# Fitting a helical minibinder to a bacterial phosphoesterase

This site on a bacterial phosphoesterase posed a problem of mixed chemistry. Leucines, prolines and aromatic rings lay across strands, helices and loops, with charged side chains among them. A binder had to cover the nonpolar surface without taking polar groups out of water and leaving them unpaired.

Target sequence: MQVGVISDTHGLLRPEALAALAGSDLILHAGDVGKPEILARLADLAPTLAVRGNVDRSEWARDLPETLVHVAAGVWFYLLHDVRALDLSPGPAGFRVVVSGHSHRASLEERAGVLYLNPGAAGPRRFRLPLCVALLHLEGGEVRTELRELSVRP

The starting binder had 66 residues, arranged as two helices joined by a loop.

Starting sequence: SRRRRLRELLQQLERLLRELKRQFRGWQRFGRRRGIPLSPRFYQEYRDAYRAIQRRIEQVRRALRQ

Structure prediction before any mutation:
Amino acid sequence: MQVGVISDTHGLLRPEALAALAGSDLILHAGDVGKPEILARLADLAPTLAVRGNVDRSEWARDLPETLVHVAAGVWFYLLHDVRALDLSPGPAGFRVVVSGHSHRASLEERAGVLYLNPGAAGPRRFRLPLCVALLHLEGGEVRTELRELSVRP
Amino acid sequence: SRRRRLRELLQQLERLLRELKRQFRGWQRFGRRRGIPLSPRFYQEYRDAYRAIQRRIEQVRRALRQ
Repeated sequence: MQVGVISDTHGLLRPEALAALAGSDLILHAGDVGKPEILARLADLAPTLAVRGNVDRSEWARDLPETLVHVAAGVWFYLLHDVRALDLSPGPAGFRVVVSGHSHRASLEERAGVLYLNPGAAGPRRFRLPLCVALLHLEGGEVRTELRELSVRP
Repeated sequence: SRRRRLRELLQQLERLLRELKRQFRGWQRFGRRRGIPLSPRFYQEYRDAYRAIQRRIEQVRRALRQ
């Protein structure tokens, strides 16, 4: 099972991001979506879930949750936009993966059996950081993760 | 202590169950408003997650009664 992870689109869904997410069985958006059409377009690729980010303050976003609990292929995901707002102990609570965004900095870190994933930002280029998404491959309870930098040129 | 940690975990799990219900209802409203159909898998995954958290709560409650 392939899970596509994208964040911080800020109203721009790049063709390169769609291409990198192709073949996903599930798409998770870690917030700062920017426009509802982004979630609709991602939903054309695969079932899509999202959390609300800091810029998602308009009426359309009022139904987006601030945190998200999801289970895929027996793997437990906790999503929140800003990992600094994490107010539970993910390992003891049963989570395998914590997904966040906000910083625009792609990263992978495993602590006490929990993978902390930030896929980076996939929208406008900010802070000279690479544009990125992540792909998770779930098999037999195992999680293999790949950060995928987007090849974006004018 | 371990007993204090179990009580904190129980409170977190009970909150997670309430959050799961809230997020499910929110996502249903979002999908209806935007004309995005929710798949049967979405409902099944919600039910499976809900039951799994309930089982975890029961396990922690048993541990606290010992």

All structures and outcomes here were computed, and although plausible, they have not been tested by experiment. Each mutant was made from the running best, initially the starting design, and compared with it. Substitutions always refer to the binder.

## 1. Q12N/I53S

Q12N/I53S gave a large predicted loss. Binder Q12 had rested against target L88 and hydrogen-bonded to the backbone of target S89, while binder I53 had leaned on target W76. Shortening both side chains may have loosened both helices, but the mutant could not be placed reliably on the target.

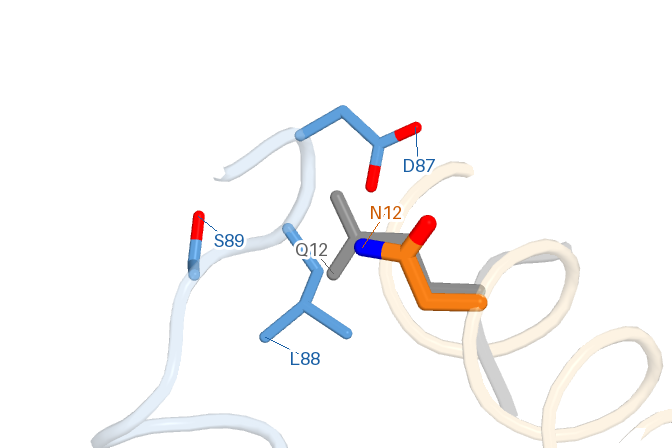
Q12N near target D87, L88 and S89, with the mutant laid onto the earlier pose (old side chain gray, new one orange, target residues blue). In every panel, a dashed line is a polar contact in that particular model; the text follows the consensus of the predictions, so the two can differ.

## 2. Q12A/W27H

Q12A/W27H also brought a large predicted loss. Alanine could not form the hydrogen bond made by binder Q12, and histidine offered less surface than the tryptophan that had covered target L49, A50 and L64. No dependable bound structure emerged, and the two effects could not be separated.

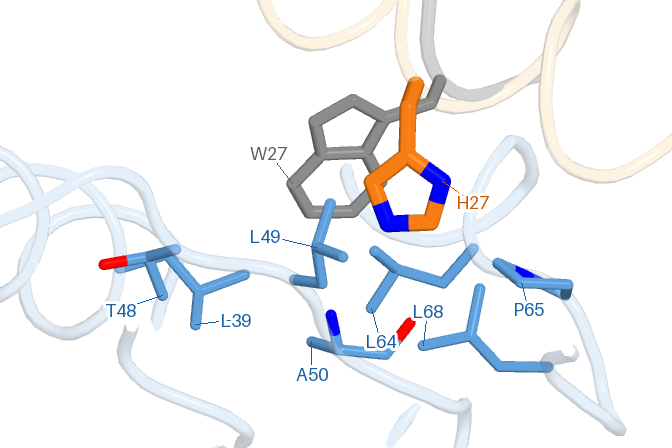
W27H with target L39, T48, L49, A50, L64, P65 and L68.

## 3. R33F

For R33F, the result was a predicted loss. The arginine had formed a salt bridge with target D63, despite lying near the positive charge of target R62. Phenylalanine removed both attraction and repulsion, and only grazed target W60. The ring probably found too little surface to repay the exchange.

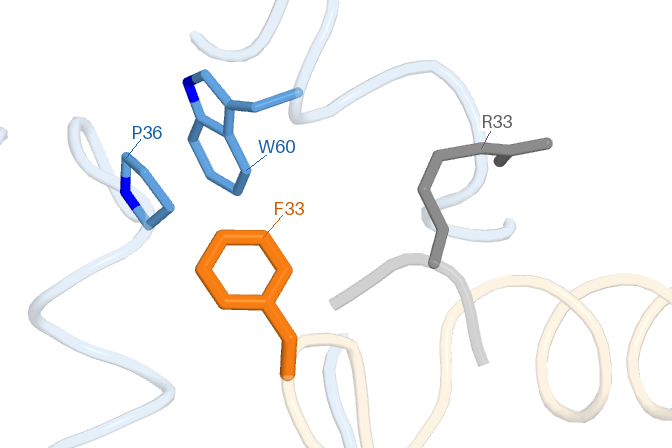
R33F near target P36 and W60, with the old binder laid onto the new pose.

## 4. W27F/R33Q

W27F/R33Q left the prediction essentially unchanged and was not kept. Binder F27 still met target L49, but exchanged target A50 and L64 for P65 and L68. Binder Q33 only brushed target D63, while binder A49 reached target W76. Either the salt bridge was dispensable with a polar replacement, or the new packing offset its removal.

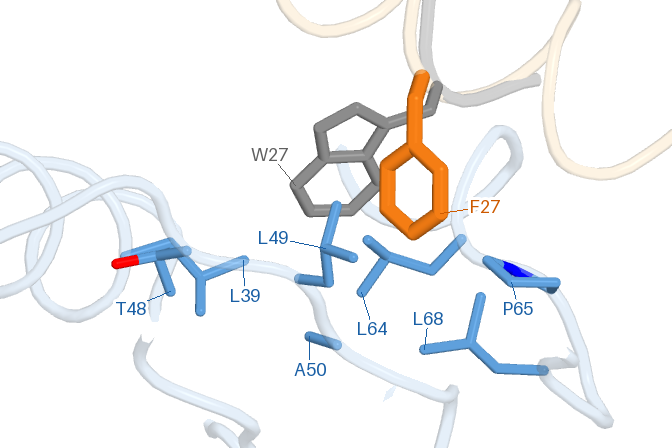
W27F with target L39, T48, L49, A50, L64, P65 and L68.

## 5. Q23W

Q23W alone produced a large predicted loss. Glutamine had lain against target P65 and L68 and hydrogen-bonded to the backbone of target V69. Tryptophan touched all of these and target T67, but the hydrogen bond disappeared. A bulky, rigid ring apparently suited this stretch of target backbone poorly, however widely it made contact.

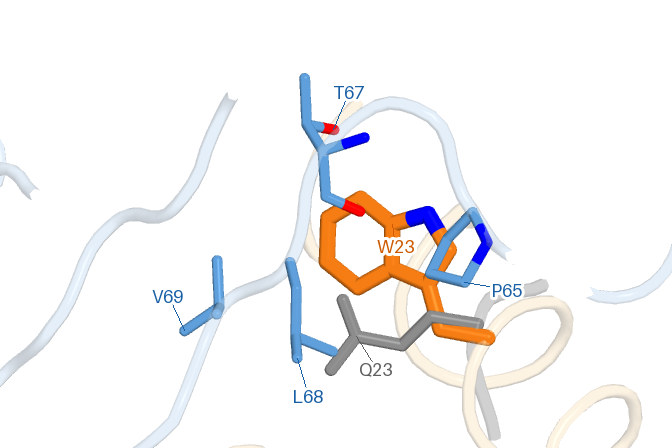
Q23W beside target P65, T67, L68 and V69.

## 6. L16F/Q23E

With L16F/Q23E came a large predicted loss. Binder L16 had sat among target Y78, L88 and F95, and binder Q23 had bonded to target backbone. Phenylalanine added bulk, while glutamate replaced a hydrogen-bond donor with a negative charge. Either could have mattered, since the bound arrangement was too uncertain to interpret.

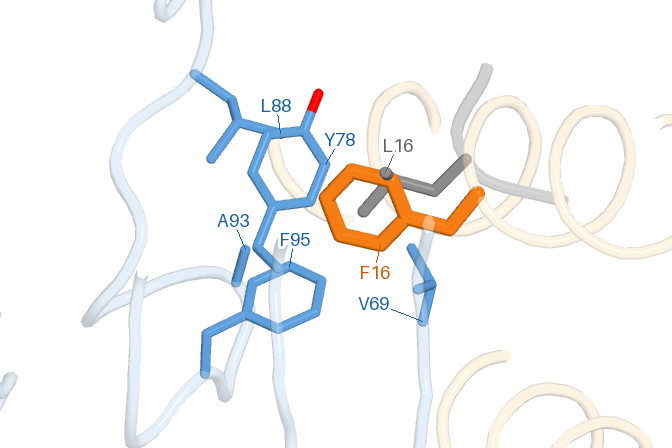
L16F among target V69, Y78, L88, A93 and F95.

## 7. R15Y/F42R

R15Y/F42R led to a large predicted loss. Tyrosine could not preserve the salt bridge from binder R15 to target D87, and arginine put a charge where binder F42 had covered target L49. Both were plausible mismatches, though no trustworthy complex was available to examine. The starting design remained the running best.

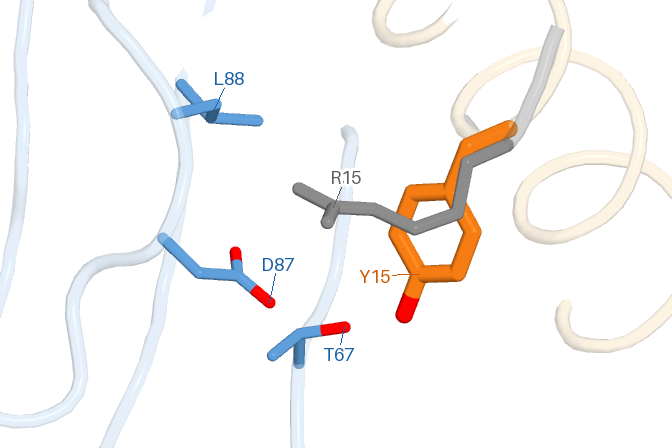
R15Y beside target T67, D87 and L88.

## 8. R41L/E45L

R41L/E45L gave a predicted gain and became the running best. Binder R41 had lacked a consistent partner, whereas leucine reached target P47. Binder L45 stayed against target H70 without the glutamate's hydrogen bond. Further along, binder A49 met target V71 and binder R56 met target W76. The pair seemed to seat the second helix more fully on nonpolar surface.

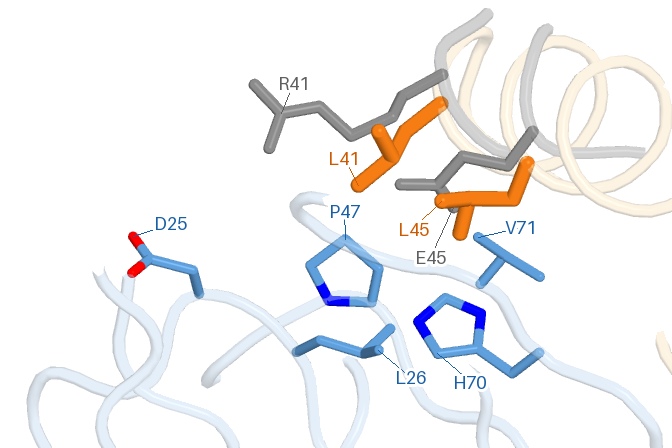
R41L and E45L with target D25, L26, P47, H70 and V71.

## 9. Q23S/R34H

Q23S/R34H brought a predicted gain, and both substitutions were carried forward. Serine kept contact with target P65 but gave up target L68 and the hydrogen bonds to target T67 and V69. Histidine retained target P36, added packing against target W60 and hydrogen-bonded to that residue's backbone. Binder I36 also reached target L39. The histidine's interactions may have outweighed what was lost, or the small serine may have eased the fit.

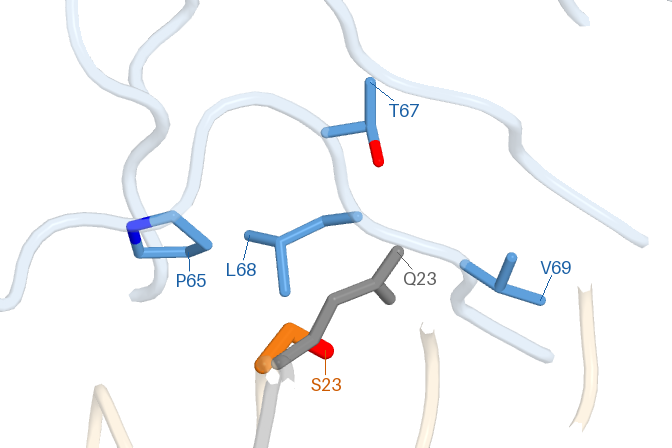
Q23S beside target P65, T67, L68 and V69.

## 10. L9Y/E19G/R56G

The outcome of L9Y/E19G/R56G was a large predicted loss. Binder Y9 did not maintain the leucine's contacts with target P92 and A93. Binder G19 lost the hydrogen bond to target T67, and binder G56 let go of target W76 and P92. Binder Q12 and L13 lost contacts too. Glycine favors helices poorly, so it may have weakened the binder's own structure as well.

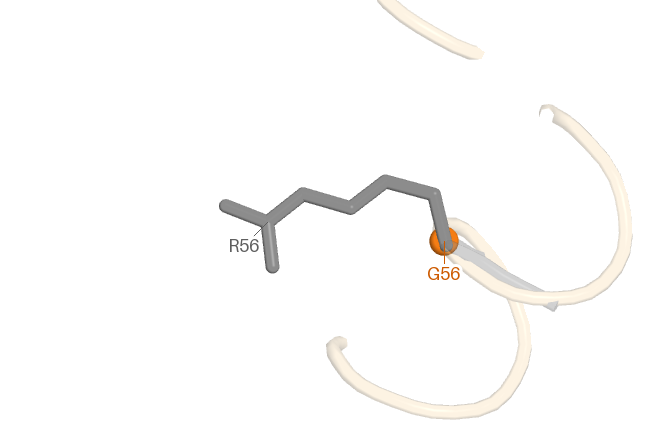
R56G with the old binder laid onto the new pose and no target residue near enough to draw.

## 11. L16F

L16F, now by itself, yielded a predicted gain and was kept. The ring retained target L88 and F95 and exchanged target Y78 for V69 and A93. Binder L13 reached target W76, although binder L9 and Q12 shed contacts. Phenylalanine probably filled this hydrophobic patch better than leucine. In hindsight, Q23E was the likelier problem in mutant 6, though the surrounding sequence had since changed.

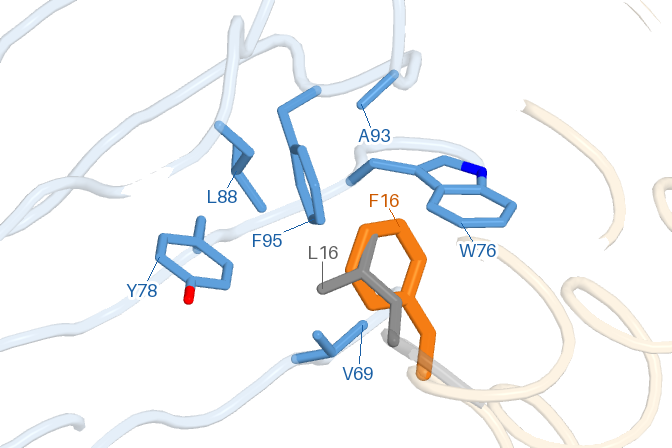
L16F among target V69, W76, Y78, L88, A93 and F95.

## 12. R29N/F30A

R29N/F30A resulted in a predicted loss. Binder R29 had made a salt bridge with target D63, and binder F30 had covered target P36, L39 and W60. Both replacements merely skimmed target D63. New contacts nearby, including binder P37 with target A43, apparently could not make up for removing a charge pair and an aromatic ring together.

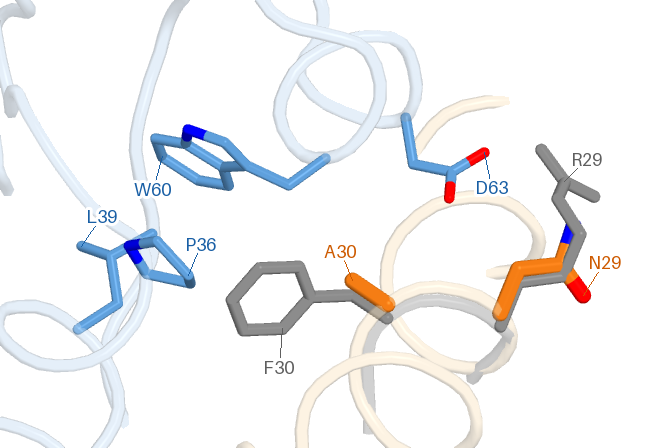
R29N and F30A with target P36, L39, W60 and D63.

## 13. F30V/R56L

F30V/R56L caused a large predicted loss. Valine scarcely reached target W60, D63 and L64, whereas binder L56 maintained the contact with target W76. The contacts therefore pointed toward position 30, where valine was shorter and less favorable to a helix, but a cost from R56L could not be excluded.

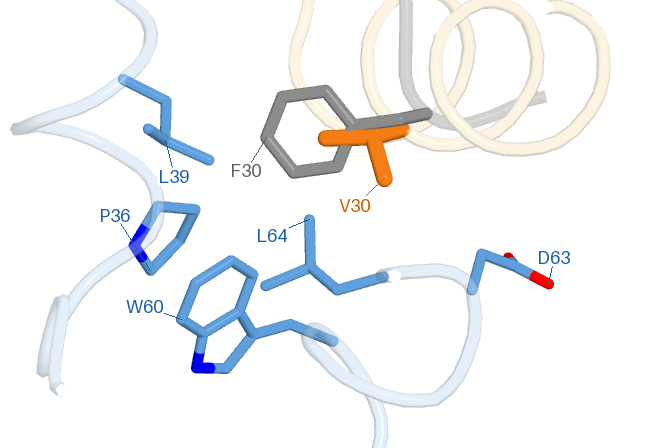
F30V with target P36, L39, W60, D63 and L64.

## 14. R15K/F30Y

R15K/F30Y made no appreciable predicted difference, so the running best stood. Lysine lost the arginine's salt bridge with target D87 and hydrogen bond to target Y78. Tyrosine kept a ring against target L39 and W60 and hydrogen-bonded to the backbone of target P36. The substitutions may have been individually harmless, or their effects may have cancelled.

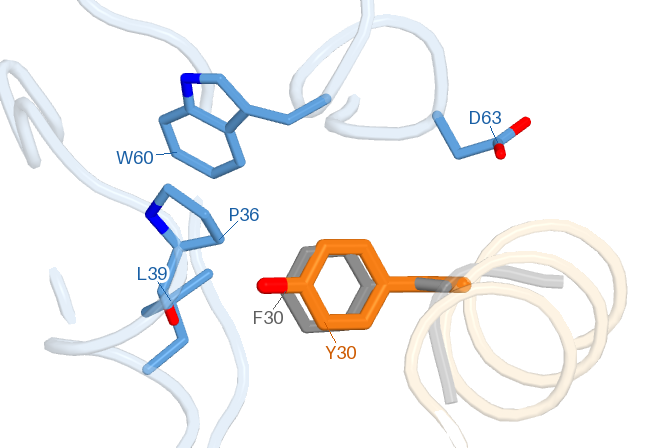
F30Y with target P36, L39, W60 and D63.

## 15. W27H/L41R/Y46H

W27H/L41R/Y46H produced a predicted gain and became the running best. Binder H27 covered less nonpolar surface than tryptophan, but lay against target L49 and P65 and hydrogen-bonded to the backbone of target A50. The restored binder R41 kept the contact with target P47 and added a salt bridge with target D25. Position 46 had no lasting target contact before or after.

The new polar interactions were a plausible explanation, although neither was isolated. W27H was evidently acceptable here, unlike its pairing with Q12A in mutant 2, and leucine at position 41 was not essential.

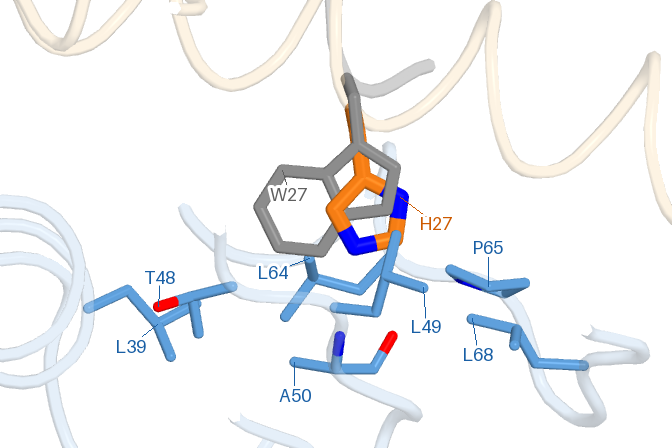
W27H with target L39, T48, L49, A50, L64, P65 and L68.

## 16. F30W/I36V/I53E

F30W/I36V/I53E gave a predicted loss. Tryptophan kept the phenylalanine's partners and added target A40, which binder V36 also still touched. Binder I53 had rested on target V71 and W76, but glutamate made only glancing contact with the latter. Binder H34 also lost its hydrogen bond to target W60. A charge facing nonpolar surface was one likely cost, and crowding by the larger ring was another possibility.

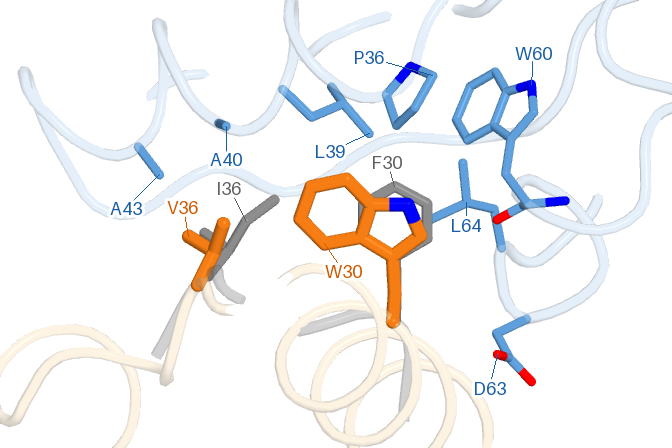
F30W and I36V with target P36, L39, A40, A43, W60, D63 and L64.

## What the predictions favored

The overall best was mutant 15, a large predicted gain over the start, with a confidently modelled interface. It carried L16F/Q23S/W27H/R34H/E45L/Y46H, position 41 having returned to arginine.

Final sequence: SRRRRLRELLQQLERFLRELKRSFRGHQRFGRRHGIPLSPRFYQLHRDAYRAIQRRIEQVRRALRQ

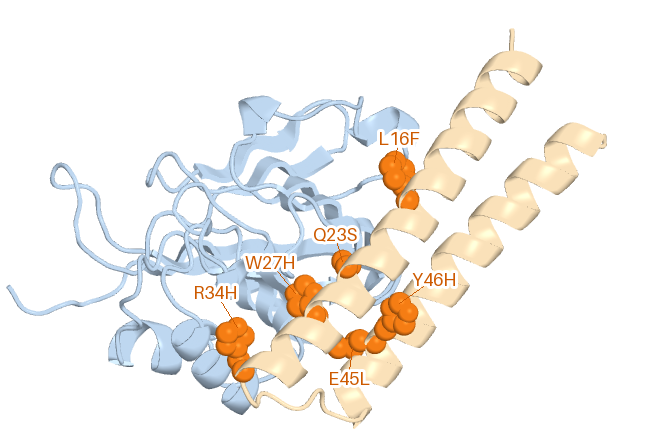
The whole final complex, with the target pale blue, the binder pale orange and side chains that differ from the start as orange spheres.

On the first helix, the predictions favored aromatic rings over the hydrophobic patches: binder F16 against target V69, L88, A93 and F95, and binder F30 against target P36, L39, W60 and L64. Tyrosine also appeared acceptable at position 30. The best design placed a small serine at position 23 and histidines at 27 and 34, which combined packing with hydrogen bonds to target backbone.

On the second helix, nonpolar side chains were favored, with binder F42 and L45 near target P47, and binder I53 on target V71 and W76. Binder arginines 15, 29, 33 and 41 paired with target D87, D63 and D25, though not every salt bridge appeared essential.

Single substitutions supported phenylalanine at binder position 16 and argued against tryptophan at 23 and phenylalanine at 33. Less directly, the combined mutants argued against small side chains at 30, charge at 23 or 42, polar replacements at 53, shortening Q12 in the starting design, and glycine within the helices.